# Fitting a helical minibinder to a GLPGLI family protein

A surface that mixes aromatic rings and aliphatic side chains with polar groups poses a chemical problem: a binder must cover the oily parts while replacing the hydrogen bonds that the polar parts make with water. Here that surface belongs to a GLPGLI family protein from Chryseobacterium, and its partner is a 78-residue minibinder.

Target sequence: MKKITLLLLILCFNALFSQKEEMFKETYFPVKYVLKSSKDTIKTKILNIGFYSNEEFSPATYIKQMTVLDPSGNKVKVPENNILYLEIVDLKKVKRKFVDAKSIISKDLGLVQIIYSGKKTDWYRKSSYSGSIYTYKTDDVDYLKFHKDKSMMEIHFDIPGAKYQIKEKFYNYPDLALLIDNMVEDTDLLKVLKLYDKK

Starting binder: MELTPEQERIIEKVQTAASDLREQIQQVRQVYKQEPLYREYFDVSEEQAERDLKEALEEIAPMLEELIALLEEADELF

Structure prediction before any mutation:
């Protein structure tokens, strides 16, 4: 009986492993970007480099270089370091905006994603990857900029103490400190920052 | 029948381990089916990609061993 239960669990997990796309299809997203060498906005399509699904956005799409279509429909590679501004809209209509880090936070990091721009704070995310083409994993480093004193906090959400580090900036607001203590996902920080804007 | 806290905890561990294993296998399969495209996108030689594949497959075995161990623990709790 218990062995039959274990077998059923294994079969359920094997069914998860049998889910696969029957054929490869390159997926393109609407993109607009501005090069550092020009003030013109270019609107075209960007090839999404998805490791798990070609339909879900992956940071591999733009890290180090991106592949876009020229007016003739040919693939063109654009180095990340040449890009001043990048905006990608995925198939779920999620818009992601990226800006040259040197221009916005004085760090030579390439593109950072703009996660939040508020009255009192800005939140930027630098995505990078490590490993091989077969083991690619994205690593994120977050930057929280405070407008009043122009300070910037570097956050590593995967390291113990990230909540405590953030909470120290908001010690004067017990309600925000409680929200930080109860954060489960990084997106819970958006709620804290939006409420802070109202203080 | 309600699950005990220990039963709930082991189910969560099993789900996490299975999800991690699925993601690794899916990624290896996705890239392998289209390796020439991925080599071009990441500027990786054919020889380097062969080494990368071997290393990725070698990482799967300990992930599977962990999942099996968790399933054996779960069997003892149910």
């Amino acid at each position: 009986m218990k062995k039959i239960t274990l077998l059923l669990l294994i079969l359920c997990f094997n069914a998860l492993f049998s889910q696969k796309e029957e054929m490869f299809k390159e997926t393109y997203f609407p993109v607009k970007y501005v090069l550092k060498s020009s003030k013109d906005t270019i609107k075209t399509k960007i090839l999404n480099i998805g490791f798990y699904s070609n339909e879900e956005f992956s940071p591999a799409t733009y890290i180090k270089q991106m592949t876009v279509l020229d007016p003739s429909g040919n693939k063109v590679k654009v180095p990340e370091n040449n890009i001043l501004y990048l905006e990608i809209v995925d198939l779920k209509k999620v818009k992601r905006k990226f800006v040259d880090a040197k221009s916005i936070i004085s760090k030579d990091l390439g593109l950072v994603q703009i996660i939040y721009s508020g009255k009192k704070t800005d939140w930027y995310r630098k995505s990078s990857y490590s490993g091989s083409i077969y083991t690619y994993k994205t690593d994120d480093v977050d930057y929280l900029k405070f407008h009043k004193d122009k300070s910037m906090m570097e956050i590593h959400f995967d390291i113990p103490g990230a909540k405590y580090q953030i909470k120290e900036k908001f010690y004067n607001y017990p309600d925000l400190a409680l929200l930080i203590d109860n954060m489960v996902e990084d997106t819970d920080l958006l709620k804290v920052l939006k409420l802070y804007d109202k203080k | 029948m309600e699950l005990t806290p220990e039963q709930e905890r082991i189910i969560e561990k099993v789900q996490t381990a299975a999800s991690d294993l699925r993601e690794q296998i899916q990624q290896v399969r996705q890239v392998y089916k289209q390796e020439p495209l991925y080599r071009e996108y990441f500027d990786v030689s054919e020889e380097q990609a062969e080494r990368d594949l071997k290393e990725a497959l070698e990482e799967i075995a300990p992930m599977l061993e962990e999942l099996i161990a968790l399933l054996e623990e779960a069997d003892e709790l149910f």

All structures and binding outcomes here are computed predictions, and none comes from an experiment. Each step modifies the current lead, initially the starting binder. Residues belong to the binder unless marked as the target's.

## Step 1: p.Gln26Ile and p.Val31Trp

Problem: What happens when helix 1 receives both p.Gln26Ile and p.Val31Trp?

Solution: The pair is predicted to destabilize the complex severely and is discarded. Gln26 only grazes target Phe51 and Tyr52, whereas Val31 nestles among target Phe51, Ile133 and Tyr134. The variant has no reliable placement. Tryptophan may overcrowd that cluster, but the two substitutions cannot be separated here.

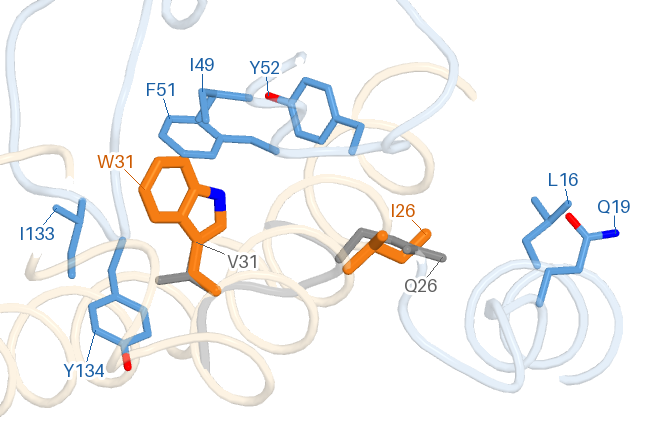
Substitutions p.Gln26Ile and p.Val31Trp, overlaid on the earlier pose, with old side chains gray, new ones orange and target residues, including Phe51, Tyr52 and Tyr134, blue. Throughout, dashed lines are the polar contacts of just the one model drawn; the description keeps to bonds found in a majority of the models.

## Step 2: p.Phe42Trp and p.Asp75Glu

Problem: Both p.Phe42Trp in helix 2 and p.Asp75Glu in helix 3 add size. Does it matter?

Solution: Together they are predicted to be neutral, so the lead stands. Like phenylalanine, Trp42 meets target Ile49, Tyr129 and Ile133, though it trades target Phe51 for Ala60 and Tyr136. Glu75 loses aspartate's hold on target Lys2. Position 42 apparently accommodates another aromatic side chain.

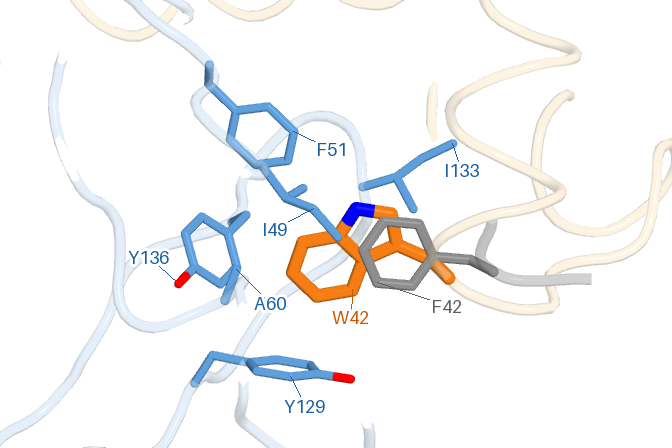
Substitution p.Phe42Trp near target Ile49, Tyr129 and Ile133, with the old binder overlaid on the new pose.

## Step 3: p.Asp75Ala

Problem: What does removing a helix 3 charge through p.Asp75Ala do?

Solution: Predicted binding hardly changes, and Asp75 stays. Alanine gives up the contact and backbone hydrogen bond with target Lys2, suggesting that these contribute little.

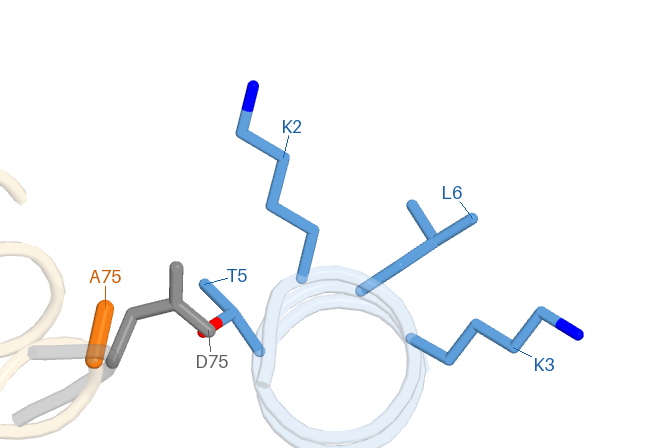
Substitution p.Asp75Ala beside target Lys2, Lys3 and Thr5.

## Step 4: p.Phe42Val

Problem: How does a smaller hydrophobic side chain, p.Phe42Val, fare in helix 2?

Solution: This variant is far less likely to bind, by the model, and is dropped. Phe42 spans target Ile49, Phe51, Tyr129 and Ile133; with valine, no dependable arrangement emerges. Valine is probably too short to bridge that patch.

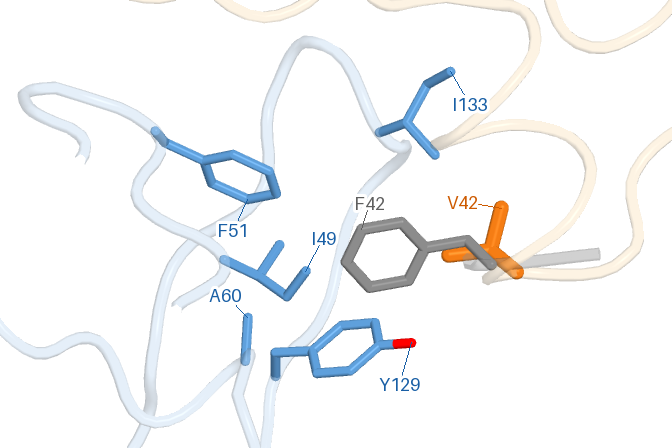
Substitution p.Phe42Val, overlaid on the earlier pose, with target Ile49, Phe51, Tyr129 and Ile133.

## Step 5: p.Gln24Tyr

Problem: What follows from adding a ring to helix 1 with p.Gln24Tyr?

Solution: The predicted effect is neutral, leaving the lead unchanged. Tyrosine rests against target Thr135, which glutamine only brushes. Shifts elsewhere may offset this: Tyr41 gains target Ala60, for example, but Gln27 loses target Tyr134.

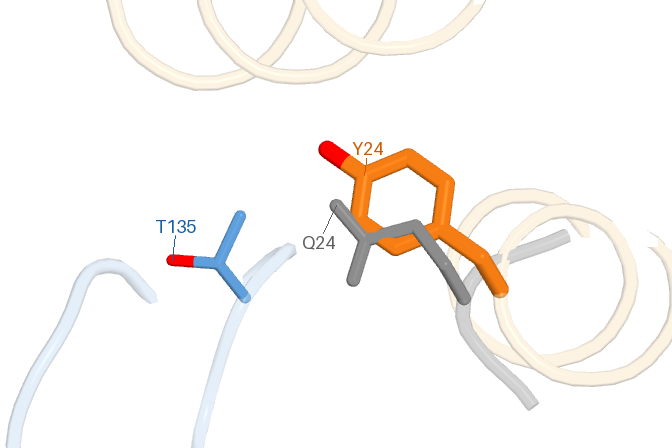
Substitution p.Gln24Tyr next to target Thr135.

## Step 6: p.Phe42Ile

Problem: How does p.Phe42Ile, a branched chain in place of a ring, affect the design?

Solution: It is predicted to diminish binding sharply, so Phe42 remains. The ring's fit against the target's hydrophobic patch gives way to an uncertain placement. With valine also disfavored and tryptophan tolerated, the position seems to need a broad aromatic face.

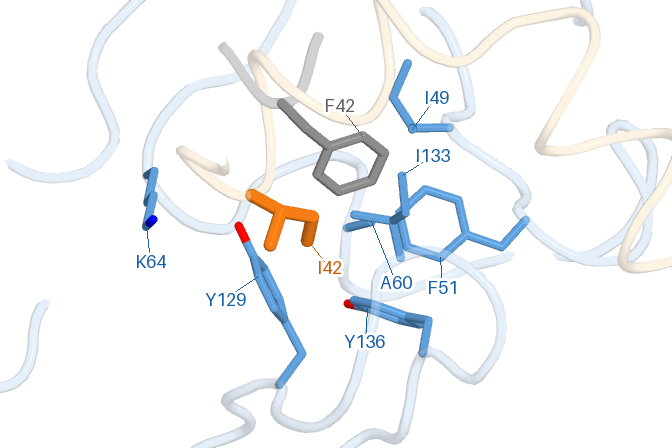
Substitution p.Phe42Ile among target Ile49, Phe51, Tyr129 and Ile133.

## Step 7: p.Leu21Val

Problem: Does shortening a helix 1 side chain by p.Leu21Val matter?

Solution: Modelled binding stays level, and the substitution is not kept. Neither residue consistently touches the target, which probably explains the indifference.

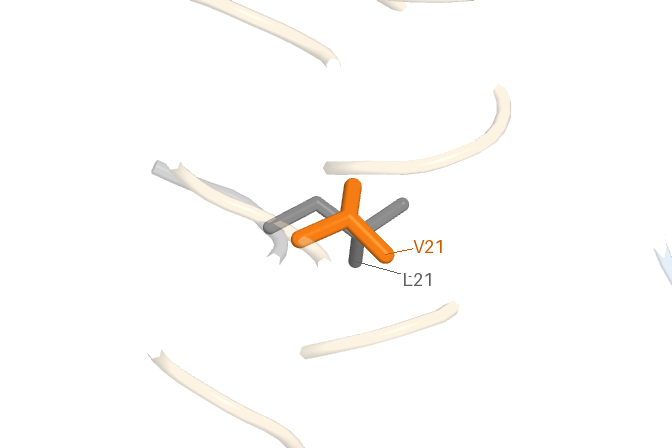
Substitution p.Leu21Val, with the old binder overlaid on the new pose and no target residue close enough to draw.

## Step 8: p.Gln26Val

Problem: What results when p.Gln26Val makes this helix 1 position nonpolar?

Solution: It is predicted to be neutral and is set aside. Valine firms up glutamine's glancing contact with target Tyr52, but Gln27 loses that ring, and Val31 and Tyr38 lose target Phe51. Gain and loss may cancel.

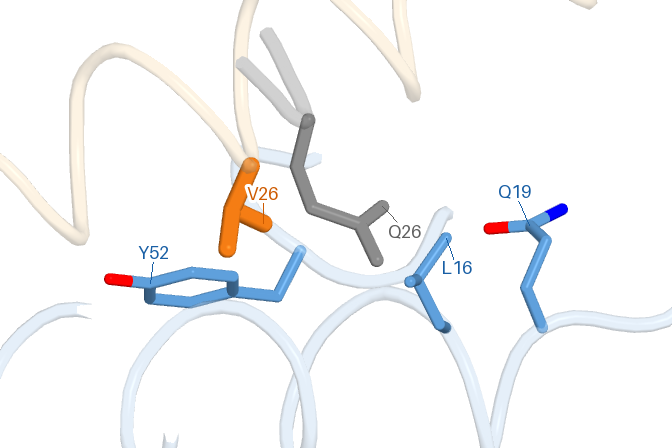
Substitution p.Gln26Val with target Leu16, Gln19 and Tyr52.

## Step 9: p.Val31Trp and p.Phe78Glu

Problem: What if p.Val31Trp accompanies p.Phe78Glu at the binder's C terminus?

Solution: The variant is predicted to bind worse and is rejected. In the lead, Val31 sits against target Phe51, Ile133 and Tyr134, while Phe78 scarcely reaches target Lys2; the variant cannot be placed with confidence. Trp31, shared with step 1, is the likelier cause, although it is never tested alone.

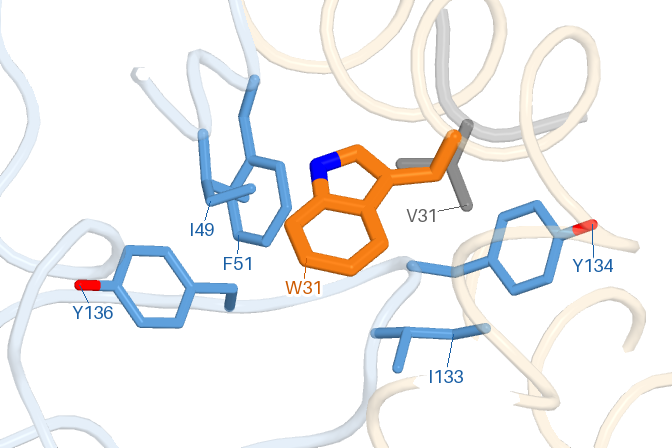
Substitution p.Val31Trp, overlaid on the earlier pose, facing target Phe51, Ile133 and Tyr134.

## Step 10: p.Glu35Asp

Problem: In helix 2, p.Glu35Asp keeps the charge and removes a methylene. What is the effect?

Solution: The substitution is predicted to be deleterious, so Glu35 stays. Glutamate lies against target Tyr134 and hydrogen-bonds to it, whereas the aspartate variant has no trustworthy binding geometry. The shorter acid plausibly cannot reach.

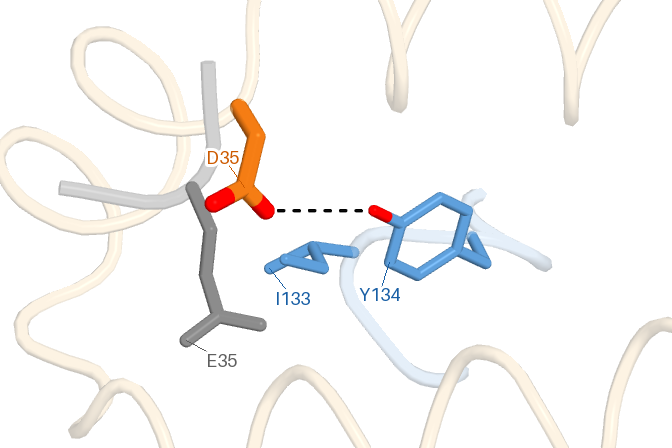
Substitution p.Glu35Asp near target Ile133 and Tyr134.

## Step 11: p.Arg22Gln

Problem: How does removing a positive charge from helix 1 with p.Arg22Gln turn out?

Solution: The variant is about as likely to bind, by the model, and the lead holds. Glutamine keeps the contact with target Leu16 and the hydrogen bond to target Gln19, but loses target Phe17 and the bond to target Leu16's backbone. Arginine's charge and extra reach appear dispensable.

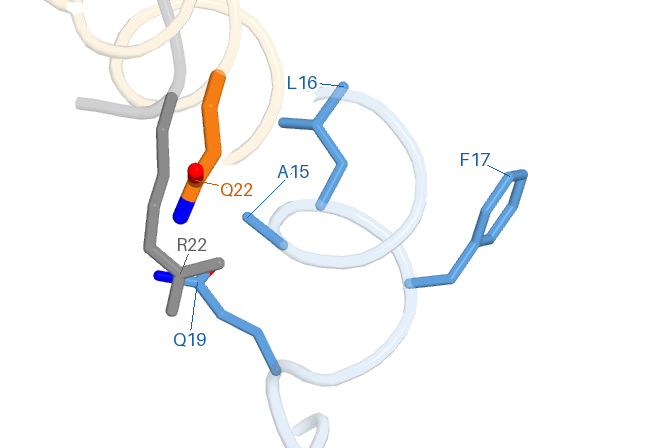
Substitution p.Arg22Gln beside target Leu16, Phe17 and Gln19.

## Step 12: p.Ala49Leu

Problem: What does extra hydrophobic bulk from p.Ala49Leu do in helix 3?

Solution: It is predicted to destabilize the complex and is not adopted. Ala49 just skims target Ile133 and Tyr134, and with leucine the binder's placement becomes doubtful. The gap may be too narrow for a larger side chain.

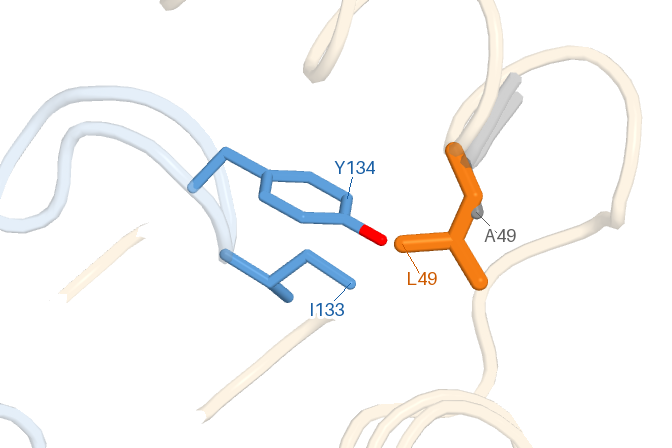
Substitution p.Ala49Leu, overlaid on the earlier pose, by target Ile133 and Tyr134.

## Step 13: p.Tyr41His

Problem: How does helix 2 respond to a smaller, more polar ring, p.Tyr41His?

Solution: Histidine is predicted to boost binding, and this variant becomes the current lead. It retains tyrosine's contact with target Ile49 and the hydrogen bond from its own backbone to target Gln65. It also leans against that glutamine and hydrogen-bonds to the backbone of target Ala60.

The compact imidazole probably places a nitrogen where tyrosine offers no bonding partner. Elsewhere, Gln34 gains a hydrogen bond to target Asn54 and Leu37 reaches target Ile49, which may contribute.

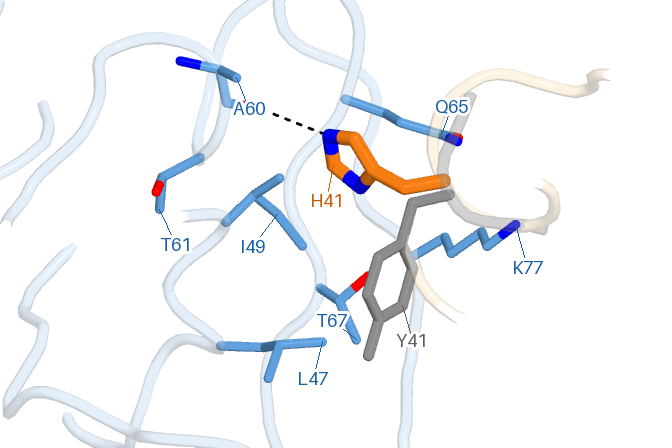
Substitution p.Tyr41His among target Ile49, Ala60 and Gln65.

## Step 14: p.Gln24Val

Problem: With His41 in place, what does p.Gln24Val do in helix 1?

Solution: Predicted binding is essentially unaltered, and Gln24 is retained. Its faint contacts with target Tyr134 and Thr135 vanish, seemingly at little cost. Meanwhile Val44 gains target Ile133, and Gln30 loses target Phe51.

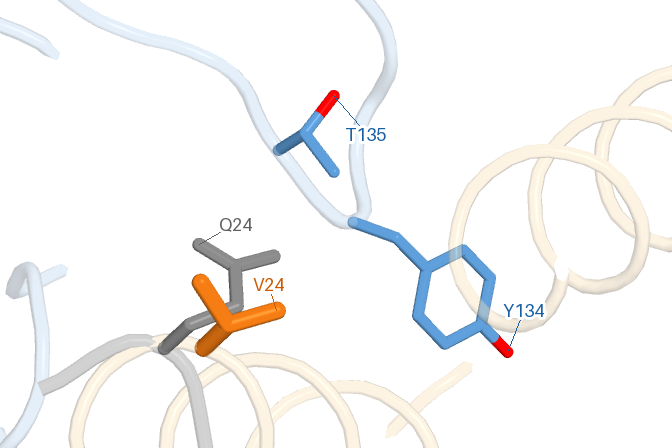
Substitution p.Gln24Val near target Tyr134 and Thr135.

## Step 15: p.Ala49Trp

Problem: What happens when p.Ala49Trp puts an indole on helix 3?

Solution: The design is predicted to bind much worse, so alanine stays. Trp49 presses against target Ile133 and Tyr134, which alanine only skims, and hydrogen-bonds to the tyrosine. However, Glu35 loses both its contact and its hydrogen bond with that same tyrosine, and Gln30 loses target Phe51. Read with steps 10 and 12, this suggests that bulk here displaces interactions worth more than those it adds.

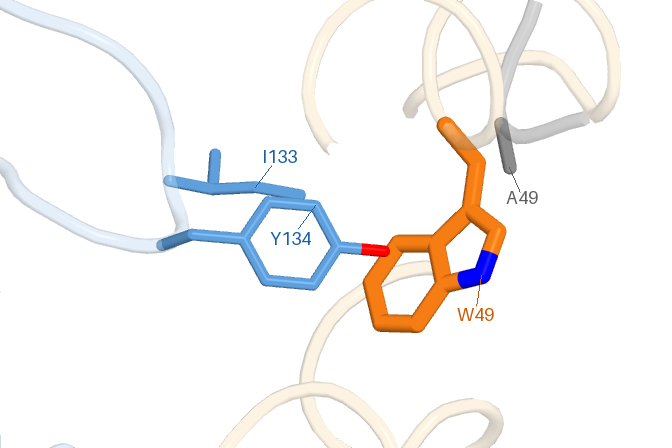
Substitution p.Ala49Trp with target Ile133 and Tyr134.

## Step 16: p.Gln34Asn

Problem: In the loop between helices 1 and 2, p.Gln34Asn shortens an amide side chain. What follows?

Solution: The substitution is predicted to be beneficial and joins His41 in the current lead. Asparagine still touches target Phe24 but lacks glutamine's hydrogen bonds to that residue's backbone and to target Asn54. The contacts do not explain the gain; asparagine's liking for turns might.

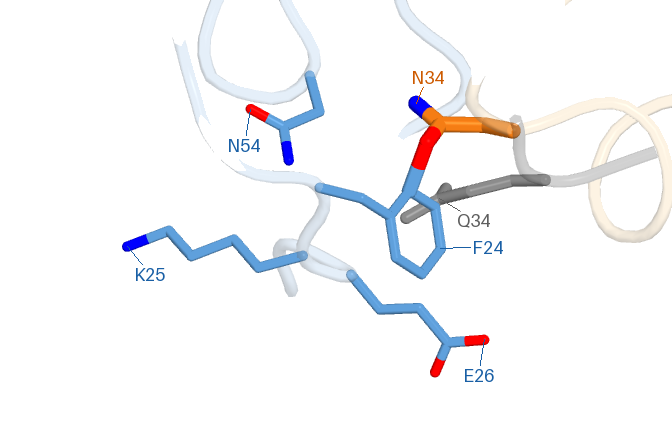
Substitution p.Gln34Asn beside target Phe24 and Asn54.

## Step 17: p.Ala56Gly and p.Leu71Gly

Problem: What comes of removing helix 3 side chains with p.Ala56Gly and p.Leu71Gly?

Solution: The pair is predicted to stabilize the complex, and both are carried forward. Ala56 rests on target Tyr134, whereas Gly56 only grazes target Tyr134 and Thr135. Leu71 has no persistent target contact in the preceding lead, but Gly71's backbone hydrogen-bonds to target Thr5.

Gln24 now bonds to the backbone of target Tyr134, Arg29 bonds to target Gln19, and Glu59 meets target Thr135, although Tyr32 loses target Tyr134 and Phe42 loses target Tyr136. Glycine usually weakens helices, but here it may let the partners settle closer. Neither substitution can be credited alone.

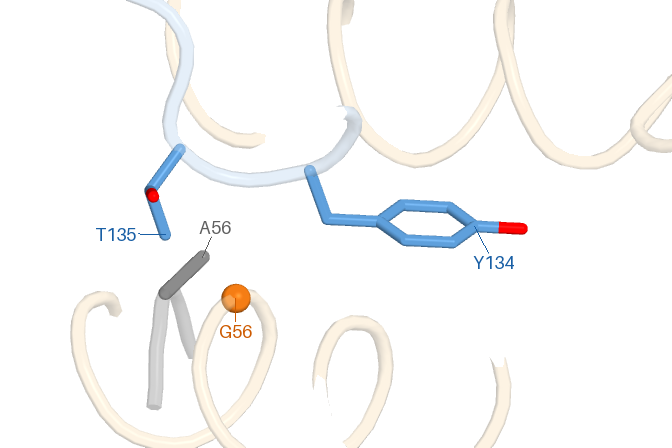
Substitution p.Ala56Gly near target Tyr134 and Thr135.

## The resulting design

The best design overall combines p.Gln34Asn, p.Tyr41His, p.Ala56Gly and p.Leu71Gly, and is predicted to bind far better than the starting binder.

Final sequence: MELTPEQERIIEKVQTAASDLREQIQQVRQVYKNEPLYREHFDVSEEQAERDLKEGLEEIAPMLEELIALGEEADELF

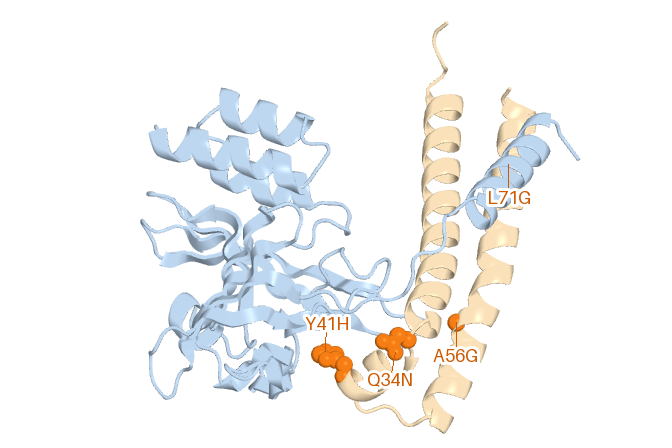
The whole final complex, with the target pale blue, the binder pale orange and side chains that differ from the start as orange spheres.

## What this target wants from a binder

The predictions favor close coverage of target Ile49, Phe51, Tyr129, Ile133 and Tyr134. An aromatic residue at binder position 42 appears central, supported by Tyr38 and a compact Val31. Around this core they favor precisely placed polar groups: glutamate at 35 to reach target Tyr134, and histidine at 41 to bond with target Ala60's backbone. Asparagine is preferred at 34, as are glycines at 56 and 71 taken together.

Positions 21, 22, 24, 26 and 75 appear more forgiving. The predictions argue against valine or isoleucine at 42, a shorter acid at 35, bulk at 49 and probably tryptophan at 31.